# Fitting an antibody to the polar and greasy faces of YdaQ

This site on YdaQ, an uncharacterized Escherichia coli protein, poses a mixed chemical problem. Charged and amide side chains share the surface with valine and phenylalanine, so a binder must cover greasy patches while replacing the hydrogen bonds that polar groups make with water.

Target: MAQVIFNEEWMVEYGLMLRTGLGARQIEAYRQNCWVEGFHFKRVSPLGKPDSKRGIIWYNYPKINQFIKDS

Starting antibody Fv: VH: QVQLVQSGAEVKKPGASVKVSCKAFGYISDHTLSHWVRQAPGQGLEWVGWINLKLGITNYAQKFQGRVTMTRDTSISTAYMELSRLRSDDTAVYYCARADFSGSFSIIWGQGTMVTVSS VL: DIQMTQSPSSVSASVGDRVTIACRASESISTSLNWYQQRPGKAPQLLIYAASSLQSGVPSRFSGSGSGTDFTLTINSLQPEDFATYYCQQLYTSPRTFGGGTKLEIK

Predicted starting complex, target first:
Amino acid sequence: MAQVIFNEEWMVEYGLMLRTGLGARQIEAYRQNCWVEGFHFKRVSPLGKPDSKRGIIWYNYPKINQFIKDS
Amino acid sequence: QVQLVQSGAEVKKPGASVKVSCKAFGYISDHTLSHWVRQAPGQGLEWVGWINLKLGITNYAQKFQGRVTMTRDTSISTAYMELSRLRSDDTAVYYCARADFSGSFSIIWGQGTMVTVSS
Amino acid sequence: DIQMTQSPSSVSASVGDRVTIACRASESISTSLNWYQQRPGKAPQLLIYAASSLQSGVPSRFSGSGSGTDFTLTINSLQPEDFATYYCQQLYTSPRTFGGGTKLEIK
């Protein structure tokens, strides 16, 4: 039986900067104007902060990489 | 230079629907979000939602959920916003806006489409 | 929803004056804030993105600052073309809410 496995590799902004070479301003501009929450990135509440409604942004690197390839 | 040109003004009765178009002239990436913002006469700006033209994925303000539908036709570089079950308080200028990354970062706005809802 | 509160709602000033407009978010938005200028009868135009980054072609007399919940737009040495309505917008989360606007009028 074959399974379809989707590659997901989640990282915070600094990790994305290291992996892609994008600057923080470039990442923010893409996130606000190109990338889609729930597809390219998501918000995750940090551990030990139960009242955080928005959390820290985590990026789905394979989706970001595909965006870069398509550009 | 990228330019966004919107469809013409509309006059509608309560309960009707309106579909506003926003066509891009010049090169602009389909990966950018097409935003929709409205402004009632004499009032501030109100965000309606966006559509990603490449993916077809949408995000709507909760206030409009169930009444707004955004679509696109990438073959003619056009985004659409349809608002149904119109009320008099939907009277506003409706703007589309898109980011342009082809040179220095900028945001391009359409000229606006006046939608008047009157009984 | 994140509420954006602008102050003042209007301000009267003279050419050459320095004006500061404040924008406060109901919860932290980091630096995910844009400032727009809207002249009567025209679409809004971006002035500042990411709280402090000046859009290309915008005069250097405009500047933005702040992070978290408190942001300011400063206009140094007002010019006649600066009399308009100014809006902040948060882009941190949906819905991408605007402030109520600040109308800048000539004294």

All structures and outcomes here are computed, not measured. Numbering runs sequentially along each chain. Antibody residues carry a VH or VL prefix, and unprefixed residues belong to YdaQ. Each variant is built on and compared with the baseline, the best design so far.

## VL S53N and VL P95S

Problem: VL S53 hydrogen-bonds to R25, while VL P95 has no lasting target contact. What happens with an amide at the first and serine at the second?

Solution: Predicted affinity falls. The complex cannot be modelled reliably, so contacts offer no explanation.

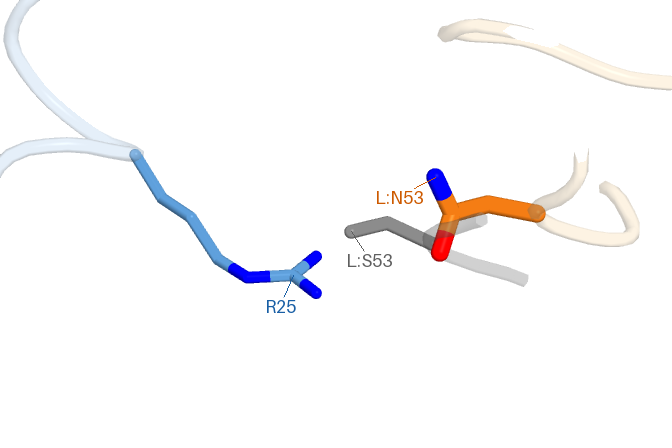
VL S53N beside R25, with the old side chain gray, the new one orange and target residues blue. Throughout, dashed lines are the polar contacts of just the one model drawn; the description keeps to bonds found in a majority of the models.

## VL S32T and VL S53Q

Problem: VL S32 hydrogen-bonds to E28 and Q32, and VL S53 to R25. How do larger polar side chains fare?

Solution: Predicted affinity is lower. No dependable binding arrangement emerges, and either replacement could be responsible.

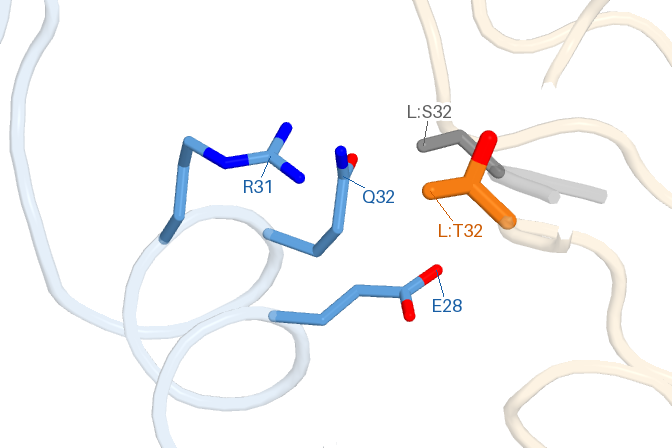
VL S32T with E28, R31 and Q32.

## VH H31I and VH L55W

Problem: VH H31 rests against F67 and D70, and VH L55 against F39. What do a branched hydrocarbon and a broad aromatic ring do here?

Solution: The pair brings a predicted loss. The antibody's placement is too uncertain to show why.

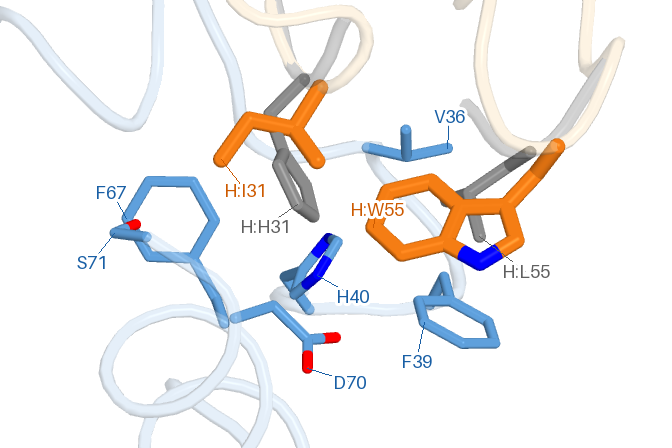
VH H31I and VH L55W near F39, F67 and D70.

## VL S32Q, VL L91Y and VL Y92Q

Problem: VL S32 bonds to E28 and Q32, VL L91 touches Q32, and VL Y92 lies against R43, bonding to it through backbone. Does reshaping all three matter?

Solution: Predicted affinity is essentially unchanged, and the starting design remains the baseline. These hydrogen bonds and the contact with Q32 survive, which may explain the tolerance, though packing against R43 disappears.

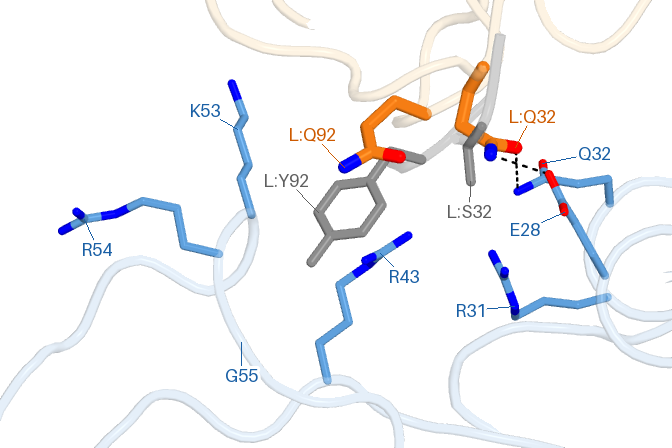
VL Y92Q and VL S32Q with E28, Q32 and R43.

## VH S104G, VL A50R and VL S53T

Problem: VH S104 has no lasting contact, VL A50 grazes R25 and E28, and VL S53 bonds to R25. What follows from glycine, arginine and threonine?

Solution: Predicted affinity rises, making this the baseline. VL R50 lies along R25 and E28, while VL T53 loses the hydrogen bond. The arginine's reach may outweigh repulsion from the nearby positive R25, but its effect is not isolated.

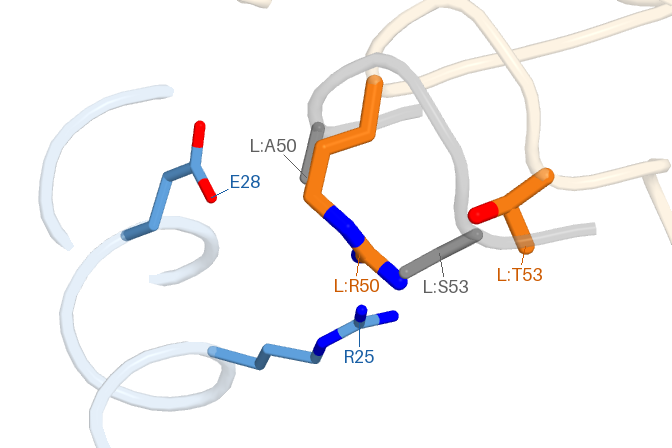
VL A50R and VL S53T beside R25 and E28.

## VH N52H and VH K54H

Problem: VH N52 bonds to the backbone of C34 and touches V36, while VH K54 brushes D70. How do two histidines compare?

Solution: They give a predicted gain and are carried forward. Both keep the contacts of the residues they replace, so the improvement has no clear structural explanation.

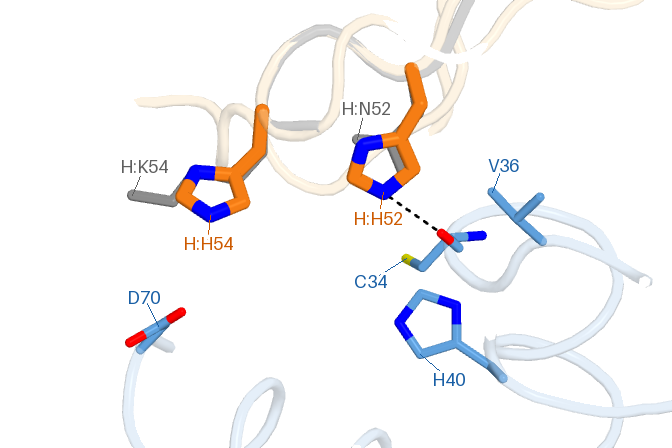
VH N52H and VH K54H with C34, V36 and D70.

## VH F105L and VL P95T

Problem: VH F105 sits against N33, and VL P95 makes no consistent contact. What if both rings go?

Solution: Predicted affinity falls sharply. VH L105 only skims N33, although new hydrogen bonds appear elsewhere. Lost packing could matter, as could losing a proline that restrains its loop.

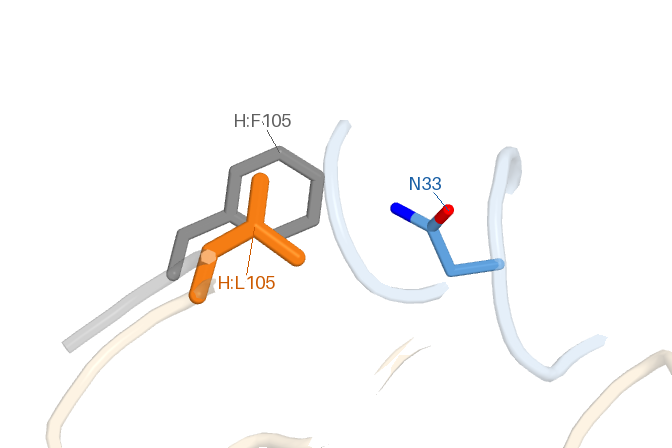
VH F105L beside N33.

## VH H52Q and VL R50A

Problem: VH H52 engages the C34 backbone and V36, and VL R50 covers R25 and E28. What comes of glutamine and a return to alanine?

Solution: The predicted loss is large. VH Q52 keeps both contacts, but VL A50 scarcely reaches E28, and VH I57 leaves F39. Reduced coverage is a plausible cause.

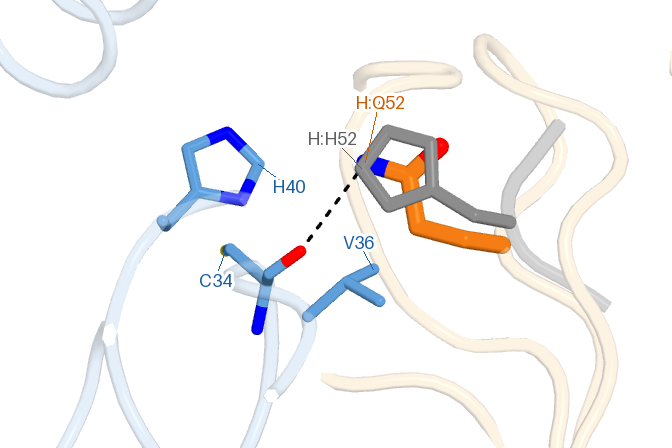
VH H52Q with C34, V36 and H40.

## VH L33Q, VL E27W and VL S32L

Problem: VH L33 touches N33 and shares a backbone hydrogen bond with it, VL E27 grazes K53, and VL S32 bonds to Q32. How does redistributing polar and greasy groups play out?

Solution: Predicted affinity is lower. VH Q33 adds a bond to the W35 backbone and VL W27 meets K53 and R54, but VL L32 trades hydrogen bonding for packing against E28 and Q32. Covering polar groups with hydrocarbon may cost more than the additions return.

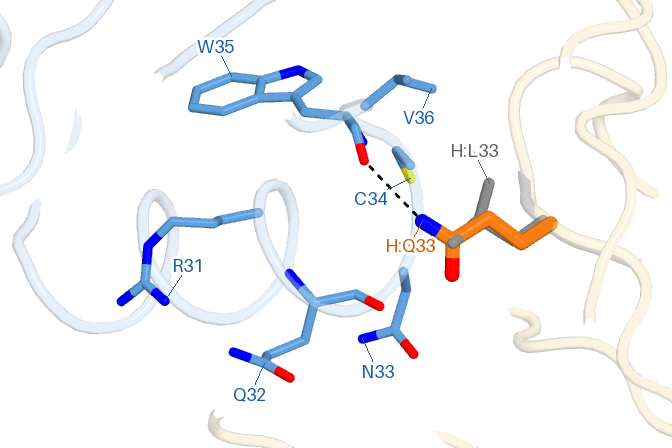
VH L33Q among N33, C34 and W35.

## VH H31R and VH H52F

Problem: VH H31 touches F67 and D70, while VH H52 bonds to the C34 backbone. What happens with a positive charge and a nonpolar ring?

Solution: Predicted affinity drops steeply. VH R31 forms a salt bridge with D70, while VH F52 contacts V36 and H40 but cannot make the C34 bond. An unpaired backbone group may be the penalty, though the arginine could also contribute.

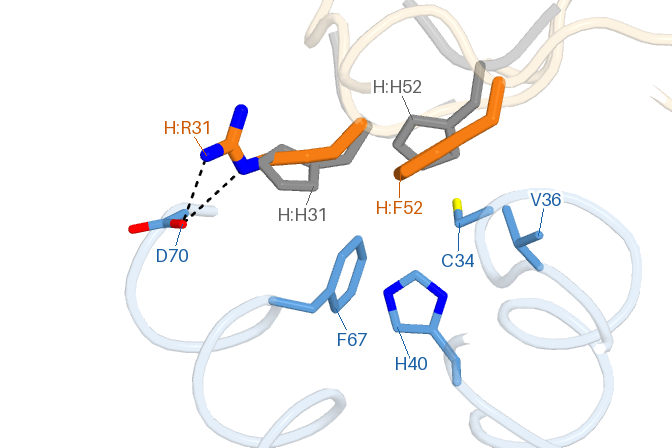
VH H31R and VH H52F with C34, V36, F67 and D70.

## VH L53P and VH F105L

Problem: VH L53 has no lasting contact, and VH F105 rests on N33. How does the leucine replacement fare alongside a new proline?

Solution: Predicted affinity is higher, and both replacements join the baseline. VH P53 makes no steady contact and VH L105 skims N33, but VH H31 gains a hydrogen bond to D70. Proline may favorably stiffen its loop. The earlier loss involving VH F105L now points toward its partner, VL P95T, without proving it.

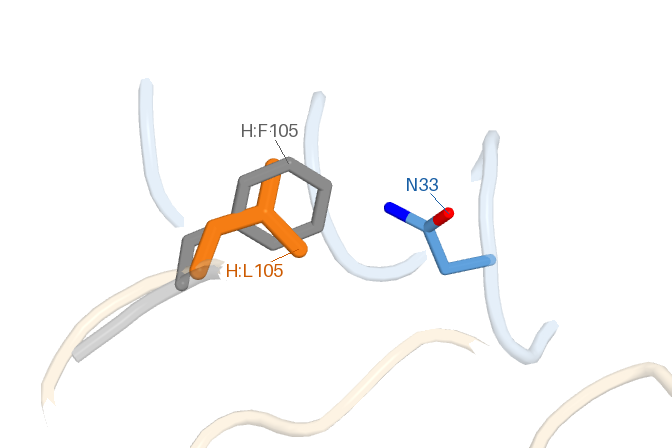
VH F105L next to N33.

## VL T31Y and VL R50Q

Problem: VL T31 brushes E28, and VL R50 lies against E28 and the like-charged R25. What do tyrosine and a neutral amide change?

Solution: There is a slight predicted loss. VL Y31 touches both residues and bonds to E28, while VL Q50 hydrogen-bonds to R25. These bonds may do little more than replace bonds to water.

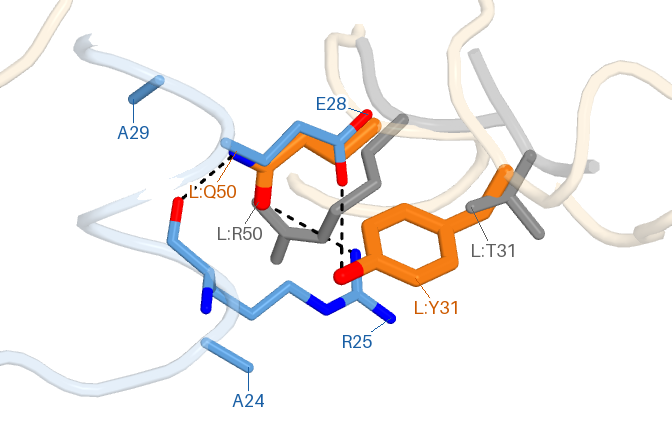
VL R50Q and VL T31Y near R25 and E28.

## VH H31K and VL T93Q

Problem: VH H31 contacts F67 and bonds to D70, whereas VL T93 has no regular partner. How do longer, flexible side chains do?

Solution: Predicted affinity is much lower. VH K31 keeps the packing but loses the hydrogen bond, and VL Q93 reaches K53. Histidine's shape may suit this spot better than a flexible positive charge.

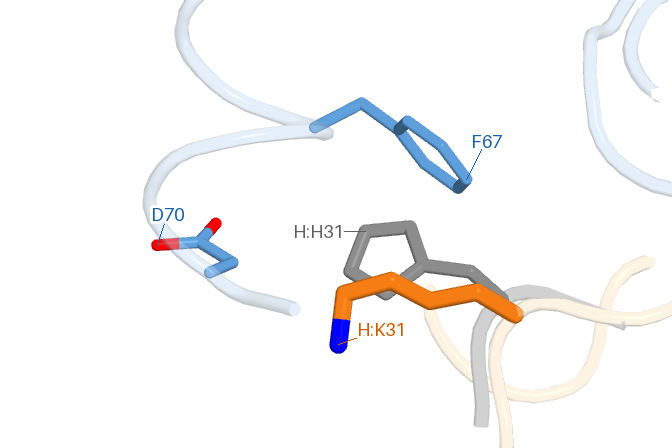
VH H31K with F67 and D70.

## VL T31Y, VL R50W and VL T93D

Problem: VL T31 grazes E28, VL R50 covers R25 and E28, and VL T93 lacks steady contact. What do two aromatics and an acid bring?

Solution: A large predicted loss follows. VL Y31 finds no partner, VL W50 covers A24, R25 and E28, and VL D93 forms salt bridges with R43 and R54. The aspartate also approaches the negative E37, which may offset those attractions.

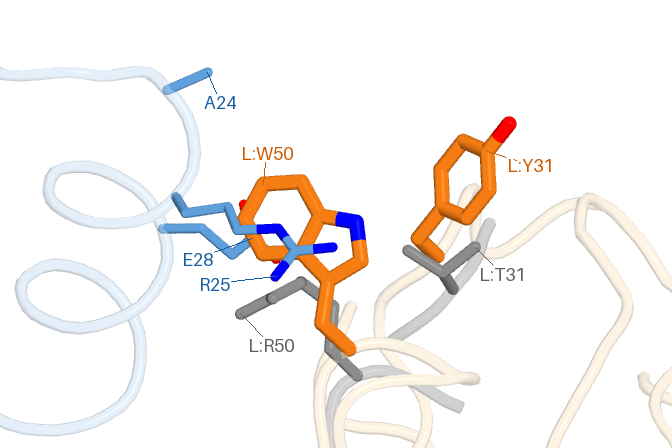
VL R50W and VL T31Y with A24, R25 and E28.

## VH H52Q, VH L105F and VL R50A

Problem: VH H52 engages C34 and V36, VH L105 skims N33, and VL R50 spans R25 and E28. How does the glutamine and alanine pair behave with phenylalanine restored?

Solution: Predicted affinity falls a long way. VH Q52 keeps its contacts and VH F105 regains N33, but VL A50 touches only R25, and VH H31 loses its D70 bond. The repeated loss suggests that VH H52, VL R50 or both matter.

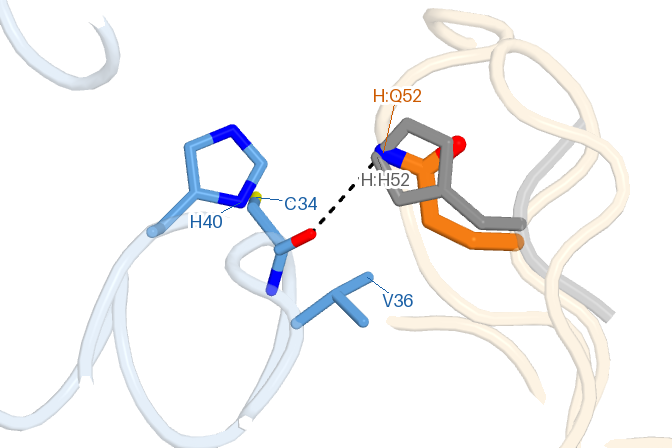
VH H52Q beside C34, V36 and H40.

## VH A99H and VL T31Q

Problem: VH A99 sits against N33, and VL T31 lightly touches E28. What is the effect of larger hydrogen-bonding groups?

Solution: Predicted affinity is far lower. VH H99 bonds to N33, and VL Q31 has no steady contact. VL R50 leaves R25 for a salt bridge with E28, and VH H31 loses its D70 bond. Extra bulk near N33 may shift the wider interface.

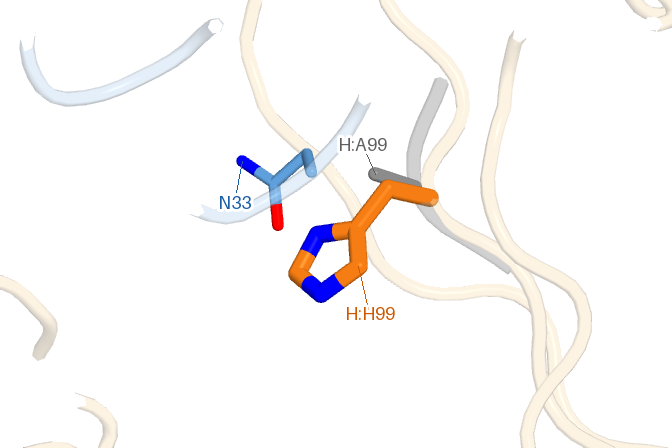
VH A99H beside N33.

## What YdaQ wants from a binder

The best design carries VH N52H, VH L53P, VH K54H, VH S104G, VH F105L, VL A50R and VL S53T. Its predicted affinity is far higher than the starting design's, with moderate confidence in the modelled interface.

Final design: VH: QVQLVQSGAEVKKPGASVKVSCKAFGYISDHTLSHWVRQAPGQGLEWVGWIHPHLGITNYAQKFQGRVTMTRDTSISTAYMELSRLRSDDTAVYYCARADFSGGLSIIWGQGTMVTVSS VL: DIQMTQSPSSVSASVGDRVTIACRASESISTSLNWYQQRPGKAPQLLIYRASTLQSGVPSRFSGSGSGTDFTLTINSLQPEDFATYYCQQLYTSPRTFGGGTKLEIK

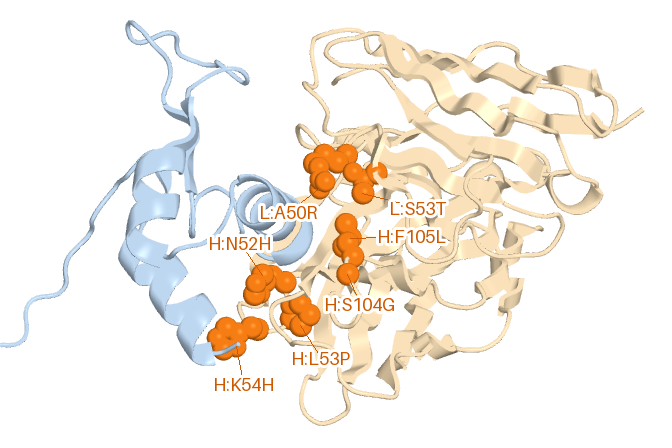
The final complex, with YdaQ pale blue, the antibody pale orange and changed side chains as orange spheres.

The predictions favor a largely nonpolar heavy-chain core. VH W50, VH L55 and VH I57 cover the V36 and F39 patch, while VH L33, VH F101 and a small VH A99 surround N33. Nearby, they favor compact rings that both pack and hydrogen-bond: VH H31 at F67 and D70, and VH H52 at V36 and the C34 backbone.

On the light chain, they favor a polar VL 32 facing E28 and Q32, and a long VL R50 across R25 and E28. VL L91 and VL R96 hold Q32, and the backbone of VL Y92 bonds to R43. Prolines at VH 53 and VL 95 may help by shaping loops.

Because replacements always come in groups, these individual preferences remain inferences. The predictions argue against adding bulk at VH 99, removing the hydrogen-bonding group at VH 52, or shrinking VL 50 to alanine. They also discourage chasing salt bridges at the expense of existing contacts, since several variants gain one and still lose predicted affinity.